# Fitting a minibinder to the strands of FlhE

A protein surface built from β-strands poses a mixed chemical problem. Nonpolar side chains lie among polar groups that give up water when covered, so a partner must shield the former while satisfying the latter. Here that surface belongs to FlhE, a flagellar protein of Enterobacterales, and the partner is a 68-residue minibinder. All structures and outcomes come from computation, not from experiment.

Target sequence: MIRKIIPTLAALLLPYTSQAATPGSWSKESAGGHVSVGRQLMLGQPLHAPESVPRTARATRIQWHISLLTTTLPPNLQIKLCHASACRQLDGLSGKFTPDPSWPANGSYYFIYSVATIGQLRPPLRVVNNGITVNYH

Starting binder: DDNMNEIVEQTFLVIMGAEADEATIKMIIRVLKAYFGQKAKVTFLSSKGGQTSFRVIYRVTKAEALKQ

Co-folded model of the target and the binder:
């Protein structure tokens, strides 16, 4: 009686290295709104970070984009991006910045739009879409 | 008592182009108080017809109002 037992070489387990922090990113966007009278504020819908973003993660870069219905910017348009009580005035309809280190990557971000004009806006400010991309550690 | 320390009220209408649930309305009130200052009076007006609106009243000195 012949037994052929071929010993299977045990798979070598590679050591697992724990990485301290993994960079990540998230993006959110929403439909905007319109302003037809100056000295109103238009608040974009809050943009919520996904729940998968760690509470301890810090935003390292923020990119934004805004699409208007018309190609004409109203004069004196002010655009701010805010998180909690901290706001950043934005220059233009798209761009990027390095946020203050205290800005978390989680939670909610929101746009604020205003036009320092008295009376009716011609044309009305119409924001079709606004969004951000947040890079984090 | 026409001095620059006199308190004046300013009123702002705030519009969001969507309807909001109660949790979102509460968050927006917190946001508006952070934006205008904790002493601002923020009142929810309505959330109907694809729009949510608030009134903000804040009191500043006459000197502060003239800086705006």
């Amino acid at each position: 009686m012949i037994r052929k037992i071929i010993p299977t070489l045990a798979a070598l387990l590679l050591p697992y290295t724990s990485q301290a922090a993994t960079p990540g990113s998230w993006s959110k966007e929403s439909a905007g709104g319109h302003v037809s009278v100056g000295r109103q504020l238009m608040l974009g819908q809050p943009l919520h970070a996904p729940e998968s973003v760690p509470r301890t993660a810090r935003a390292t870069r923020i990119q934004w984009h805004i699409s208007l219905l018309t190609t004409t910017l109203p004069p004196n348009l002010q655009i701010k991006l805010c998180h909690a009580s901290a706001c950043r005035q934005l220059d233009g309809l798209s761009g990027k910045f390095t946020p203050d280190p205290s800005w978390p990557a989680n939670g909610s971000y929101y746009f604020i739009y205003s036009v320092a004009t008295i009376g009716q806006l011609r044309p009305p400010l119409r924001v079709v879409n606004n969004g951000i991309t947040v890079n984090y550690h | 008592d026409d001095n620059m320390n006199e308190i004046v009220e300013q009123t702002f209408l705030v519009i969001m182009g969507a309807e909001a649930d109660e949790a979102t309305i509460k968050m927006i009130i917190r946001v508006l108080k952070a934006y205008f200052g904790q002493k601002a009076k923020v009142t929810f007006l309505s959330s109907k017809g694809g729009q949510t609106s608030f009134r903000v009243i804040y009191r500043v000195t006459k000197a502060e109002a003239l800086k705006q």

In the starting model, the binder's first strand pairs with the backbone of FlhE's Leu41 and Leu43. The binder's first helix lies across neighboring target residues, including Lys80, Cys87, Tyr110 and Ile112. Each trial makes replacements in the template, meaning the best design so far, and is compared with it.

## The binder's first strand

Trial 1. Binder Val14 rests on FlhE's Leu41, and binder Ile15 makes backbone hydrogen bonds with FlhE's Leu41 and Leu43. What does V14P+I15T do?

Prediction: The pair ranks about the same, and the template stays. The binder shifts, with Pro14 against FlhE's Met42 and the Thr15 backbone bonded to FlhE's Gln45. Proline has no amide hydrogen for strand pairing, but the new contacts apparently make up for those lost.

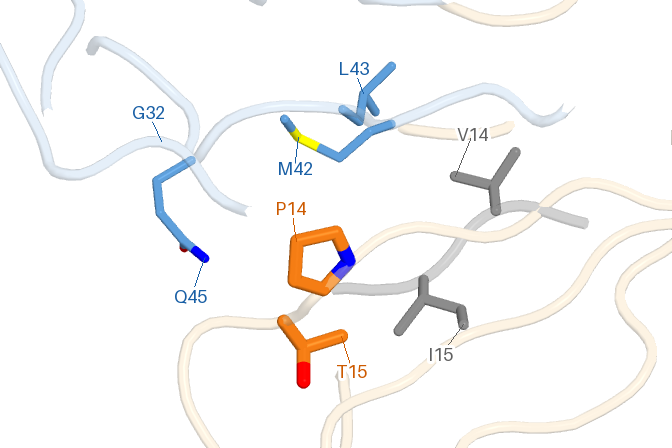
V14P+I15T near FlhE's Met42, Leu43 and Gln45, with the old binder laid onto the new pose; old side chains are gray, new ones orange and target residues blue. These views use one predicted model apiece and draw its polar contacts as dashes; only those that persist from model to model count as bonds in the text.

Trial 2. Binder Met16 lies along FlhE's Leu43, Gly44 and Gln45. How does M16L compare?

Prediction: It is predicted to diminish binding and is dropped. Leucine reaches the target's Leu43 and Gln45 but misses Gly44. An unbranched, flexible side chain may follow this surface more closely.

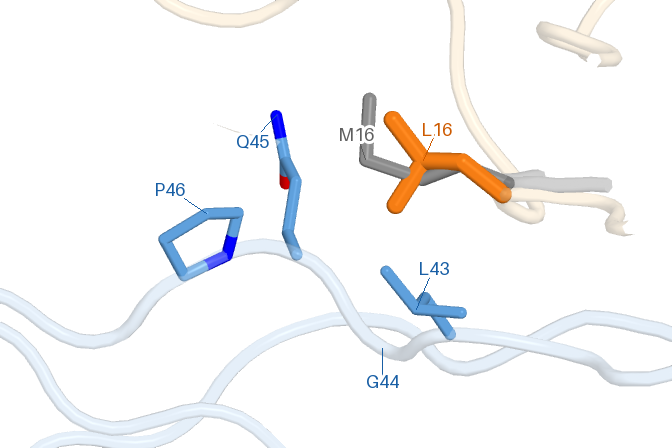
M16L beside FlhE's Leu43, Gly44, Gln45 and Pro46.

Trial 3. Val14 in the binder's strand and Phe36 in its helix both touch FlhE's Leu41. What follows from V14L+F36L?

Prediction: The design ranks far worse, and no reliable complex emerges. Reshaping both neighbors of the target's Leu41 may spoil the fit around it, although the blame cannot be divided between them.

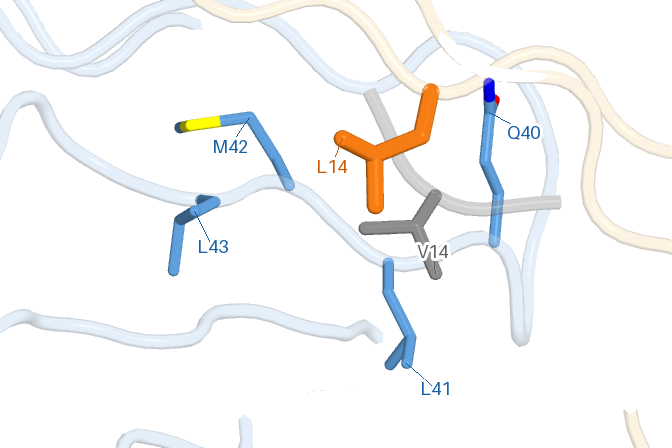
V14L with FlhE's Gln40, Leu41, Met42 and Leu43.

Trial 4. What happens with V14W alone, at the same contact with FlhE's Leu41?

Prediction: This design is predicted to bind much more weakly, and its placement is too uncertain to read contacts from. Valine is compact and favors strands, whereas an indole ring probably needs more room than this spot offers.

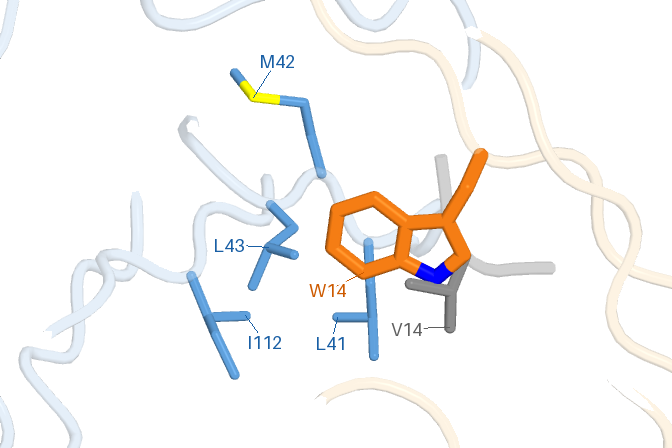
V14W among FlhE's Leu41, Met42, Leu43 and Ile112.

Trial 5. Binder Leu13 leans on FlhE's Gln40 and pairs through its backbone with FlhE's Leu41. What is the effect of L13A?

Prediction: It is predicted to boost binding greatly, and it enters the template. Ala13 keeps the pairing and extends it to the target's Arg39. In the binder's helix, Met27 and Ile28 reach FlhE's Tyr110 and Val31 reaches FlhE's Cys82, though Tyr35 loses its hydrogen bond to the target's Lys80. Removing bulk plausibly lets the whole binder settle closer.

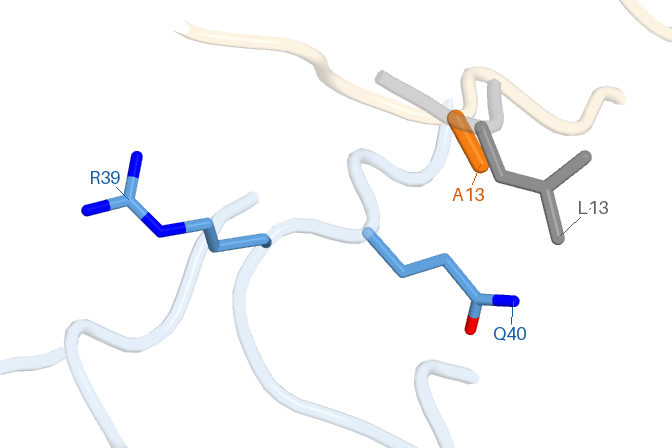
L13A next to FlhE's Arg39 and Gln40.

## The helix and the adjoining strand and loop

Trial 6. Binder Phe36 sits against FlhE's Leu41. What comes of adding a hydroxyl with F36Y?

Prediction: The replacement is predicted to be very harmful. The ring still meets the target's Leu41, but the strand pairing rearranges: binder Val14 now bonds with FlhE's Leu41 and Leu43, while binder Ala13 lets go of FlhE's Arg39. A polar group in this nonpolar corner may push the strand out of register.

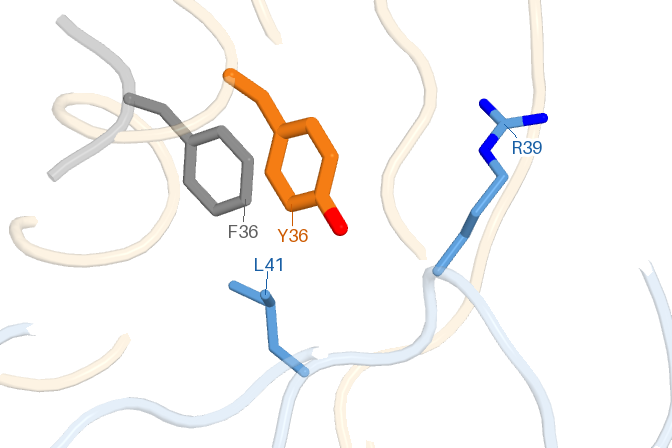
F36Y with FlhE's Arg39 and Leu41.

Trial 7. From the helix, binder Val31 touches FlhE's Cys82 and Tyr110. How does V31M fare?

Prediction: It ranks far worse. Methionine keeps only the target's Tyr110, while binder Ile28 leaves that ring and binder Phe12 and Tyr35 leave FlhE's Leu41. The longer side chain probably props the helix away from the surface.

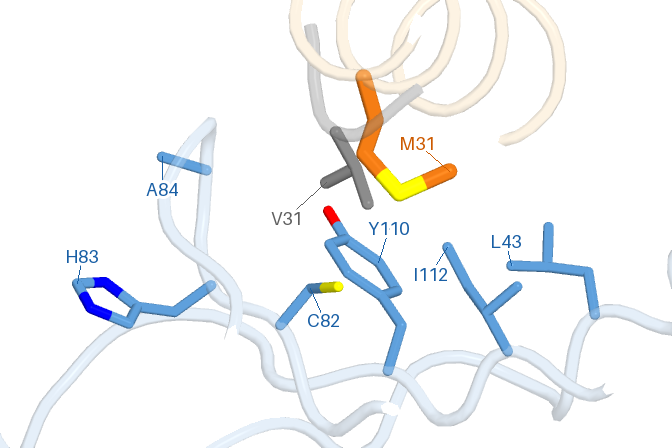
V31M near FlhE's Leu43, Cys82, Tyr110 and Ile112.

Trial 8. Binder Phe12, in the strand, covers FlhE's Arg39 and Leu41, and binder Met27, in the helix, meets FlhE's Ala84 and Tyr110. What results from F12K+M27E?

Prediction: The design is predicted to bind more tightly and becomes the template. In a shifted pose, Lys12 hydrogen-bonds to the backbone of the target's Arg39 and still touches its Leu41. Glu27 lies against FlhE's Pro46 and His48, bonding to the histidine, and binder Tyr35 regains its bond to FlhE's Lys80. Polar side chains seem to suit these edges of the site, but neither replacement can be credited alone.

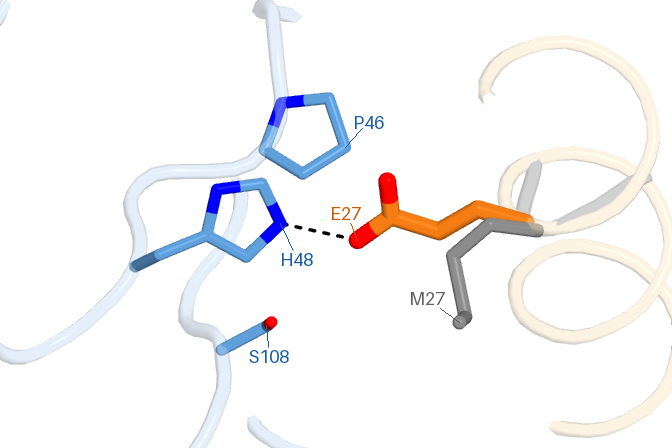
M27E by FlhE's Pro46, His48 and Ser108, with the old binder laid onto the new pose.

Trial 9. Gly17, in the loop after the binder's strand, only grazes FlhE's Gly32, Gly33, Leu43 and Gln45. What does G17L bring?

Prediction: It is predicted to diminish binding sharply. Leucine contacts the target's Gln45, but the binder moves, and its Lys12 and Ala13 lose contacts with FlhE's Arg39, Gln40 and Leu41. A purely nonpolar side chain probably fits poorly among the exposed backbone groups here.

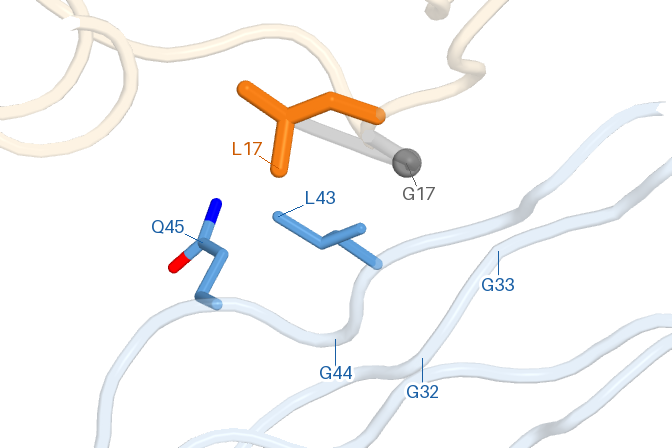
G17L among FlhE's Gly32, Gly33, Leu43, Gly44 and Gln45.

Trial 10. Binder Tyr35 spreads from the helix over FlhE's Leu41, Cys82, Cys87 and Ile112 and hydrogen-bonds to its Lys80. How does Y35I rank?

Prediction: It ranks far worse. Isoleucine touches only the target's Tyr110, and binder Ala34 comes off FlhE's Ala84. A side chain that branches next to the backbone may wedge awkwardly where the flat ring lay.

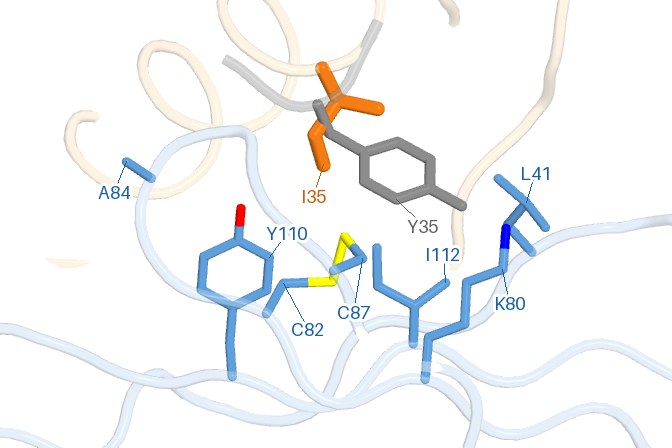
Y35I with FlhE's Leu41, Lys80, Cys82, Cys87, Tyr110 and Ile112.

Trial 11. What if Y35G removes that same side chain, with its packing and its bond to FlhE's Lys80?

Prediction: It is predicted to be harmless but no real gain, so tyrosine stays. Gly35 merely brushes the target's Lys80 and Cys87. The binder shifts, bringing its Ile15 onto FlhE's Gln40 and its Met16 onto FlhE's Leu43, while its Glu27 leaves FlhE's Pro46 and His48. An empty space seems easier to compensate for than an ill-fitting shape.

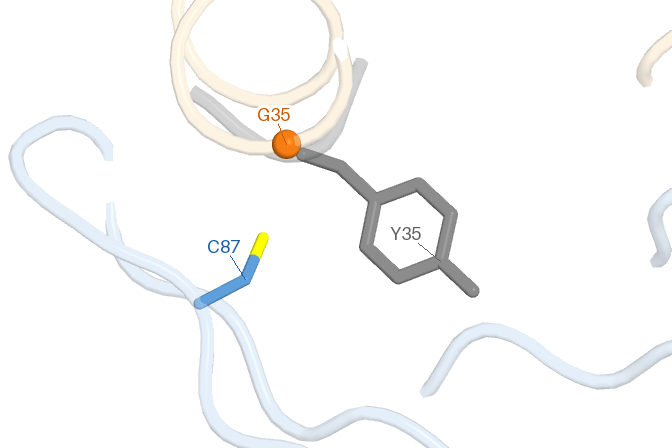
Y35G near FlhE's Cys87, with the old binder laid onto the new pose.

Trial 12. Binder Glu27 lies against FlhE's Pro46 and hydrogen-bonds to its His48. What is the outcome of E27Y?

Prediction: The design is predicted to bind far more weakly. Tyrosine rests on the target's Ser108 instead, and binder Val14 and Ala34 lose FlhE's Leu41 and Ala84, respectively. A rigid ring may be harder to accommodate here than flexible glutamate or methionine.

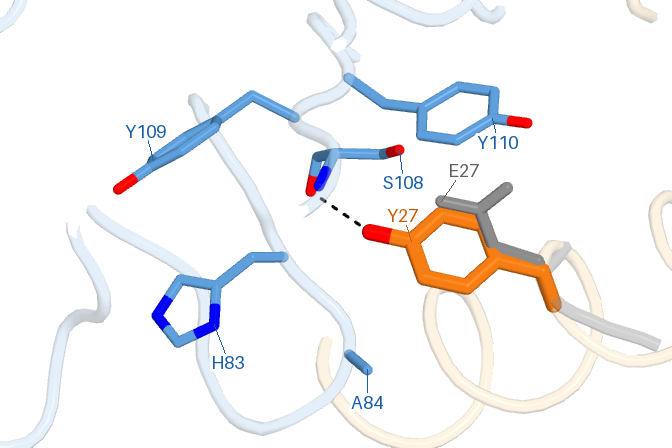
E27Y near FlhE's Ala84, Ser108 and Tyr110, with the old binder laid onto the new pose.

Trial 13. Binder Met16 now touches FlhE's Gln45, and binder Tyr35 still covers the patch around FlhE's Cys82 and Cys87. What does M16V+Y35V do?

Prediction: The pair is predicted to be very harmful, and no dependable pose is found. Branched side chains have fared poorly at each position separately, so either valine could be responsible.

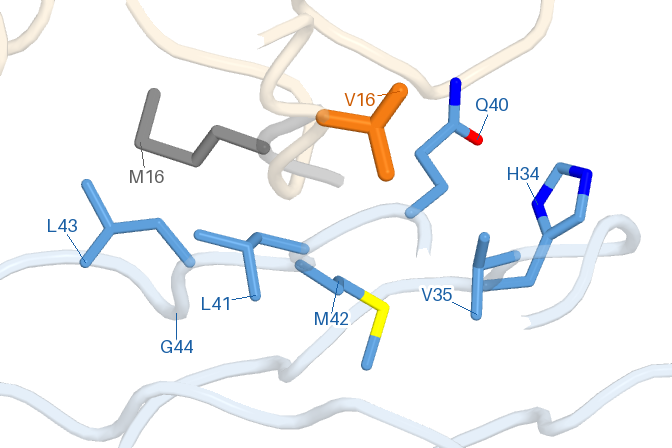
M16V with FlhE's His34, Val35 and the stretch from Gln40 to Gly44.

Trial 14. Binder Val14 contacts FlhE's Leu41, and binder Ala18, in the loop, contacts FlhE's Gln45. How does V14Y+A18Q compare?

Prediction: It ranks far worse, with no trustworthy binding arrangement. The result echoes V14W and suggests crowding at binder position 14, but the glutamine's share is unknown.

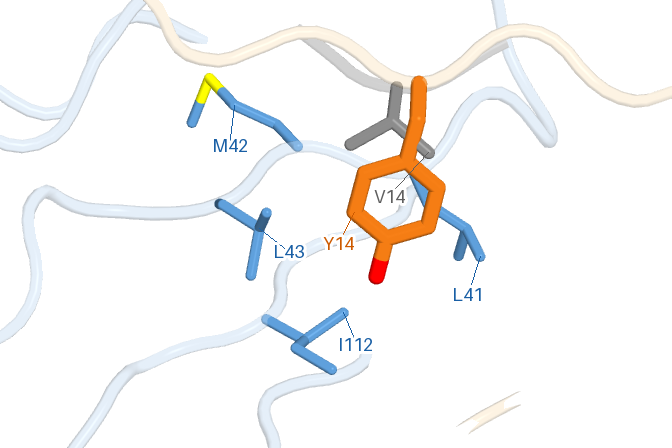
V14Y among FlhE's Leu41, Met42, Leu43 and Ile112.

## The tail and the flanks of the strand

Trial 15. Gln68, at the binder's C-terminus, makes only glancing contact with FlhE's Arg39. What follows from Q68D?

Prediction: Predicted binding is essentially unchanged, and glutamine stays. Aspartate likewise hardly reaches the arginine. Opposite charges probably gain little on an exposed chain end that is not held close.

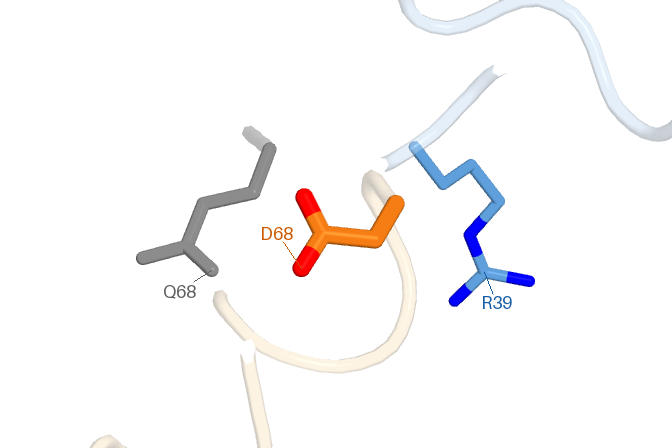
Q68D near FlhE's Arg39.

Trial 16. Binder Ile15 pairs through its backbone with FlhE's Leu41 and Leu43. What is the effect of I15W?

Prediction: It is predicted to diminish binding and is set aside. Yet tryptophan keeps the pairing, touches the target's Val35, Gln40, Leu41 and Met42, and bonds to the backbone of its His34. These contacts do not explain the loss.

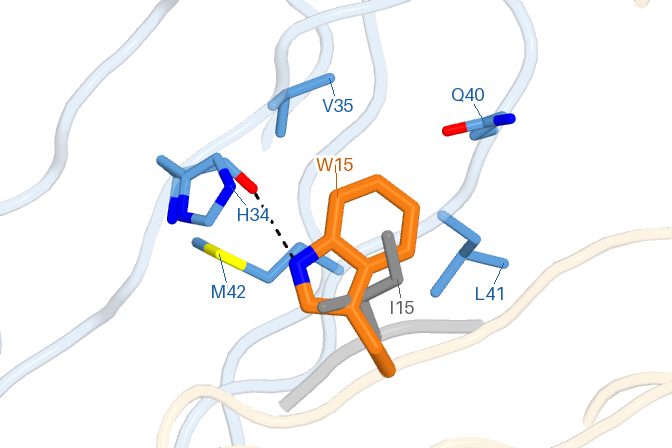
I15W with FlhE's His34, Val35, Gln40, Leu41 and Met42.

Trial 17. Binder Lys12 hydrogen-bonds to the backbone of FlhE's Arg39 and lies against its Leu41. How does K12L fare?

Prediction: The design ranks worse. Leucine meets the target's Gln40 and Leu41 but cannot donate a side-chain hydrogen bond. That bond appears to be worth more than the added nonpolar contact.

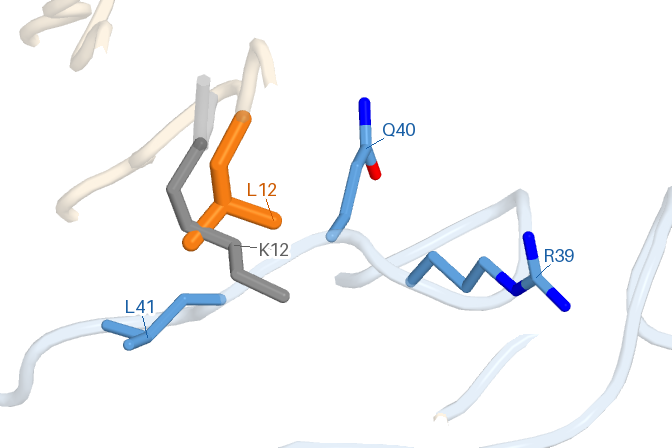
K12L beside FlhE's Arg39, Gln40 and Leu41.

Trial 18. Binder Gly17 still only skims FlhE's Gly32, Gly33, Leu43 and Gln45. What does G17N do?

Prediction: It is predicted to be helpful and joins the template. Asparagine rests on the target's Gly33 and hydrogen-bonds to both the backbone and the side chain of its His34. Binder Ile15 gains FlhE's Val35 and Met42, though binder Lys12 leaves FlhE's Leu41 and nears the like charge of its Arg39. Asparagine is close to leucine in size, so its amide probably accounts for their opposite outcomes.

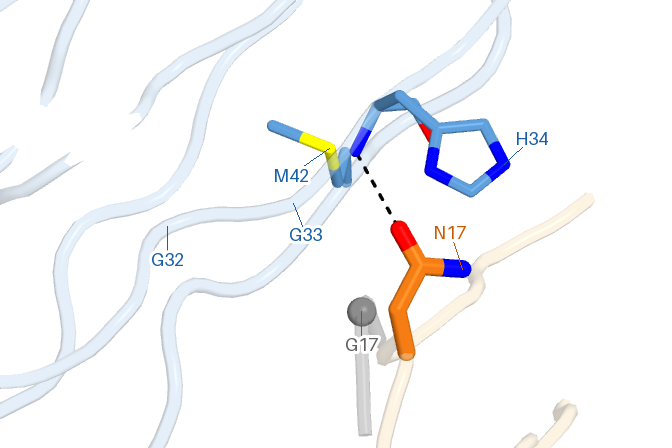
G17N with FlhE's Gly32, Gly33, His34 and Met42.

## The whole interface

The best design carries F12K+L13A+G17N+M27E. It ranks far better than the start, and its interface is modelled with confidence.

Final binder: DDNMNEIVEQTKAVIMNAEADEATIKEIIRVLKAYFGQKAKVTFLSSKGGQTSFRVIYRVTKAEALKQ

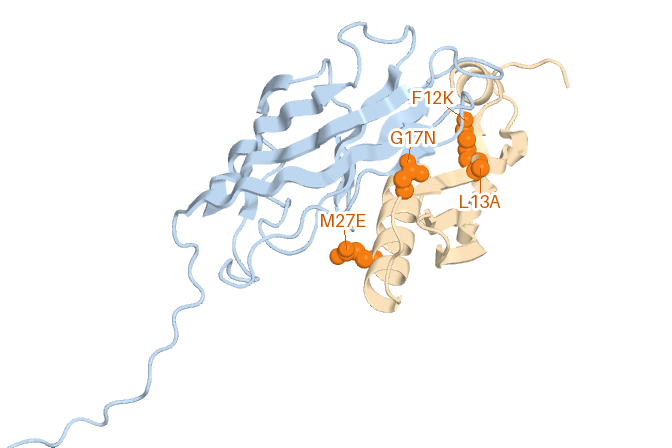
The final complex, with FlhE in pale blue, the binder in pale orange and the side chains that differ from the start as orange spheres.

The predictions favor a binder strand whose positions 13 and 15 pair with the backbone of FlhE's Leu41 and Leu43. Along the binder's strand they prefer small alanine at 13, compact valine at 14, isoleucine over tryptophan at 15 and flexible methionine at 16. On either side they favor hydrogen-bonding side chains, with Lys12 reaching the backbone of the target's Arg39 and Asn17 engaging the target's His34.

On the binder's helix, the predictions favor a nonpolar center: Ile28 against FlhE's Leu43 and Tyr110, short Val31 against its Cys82 and Tyr110, and Phe36 against its Leu41. Binder Tyr35 covers the patch around the target's Cys87 and Ile112, although glycine is tolerated there. At the edge, binder Glu27 ends up bonding to FlhE's Ser108 and Tyr110, so its polar partners vary between models.

In the binder, the predictions argue against large rings at 14, 15 and 27, leucine at 12, 13, 16 and 17, a longer chain at 31, isoleucine at 35 and a hydroxyl at 36. Overall, they favor a close strand pairing, free of excess bulk and bordered by well-placed hydrogen bonds.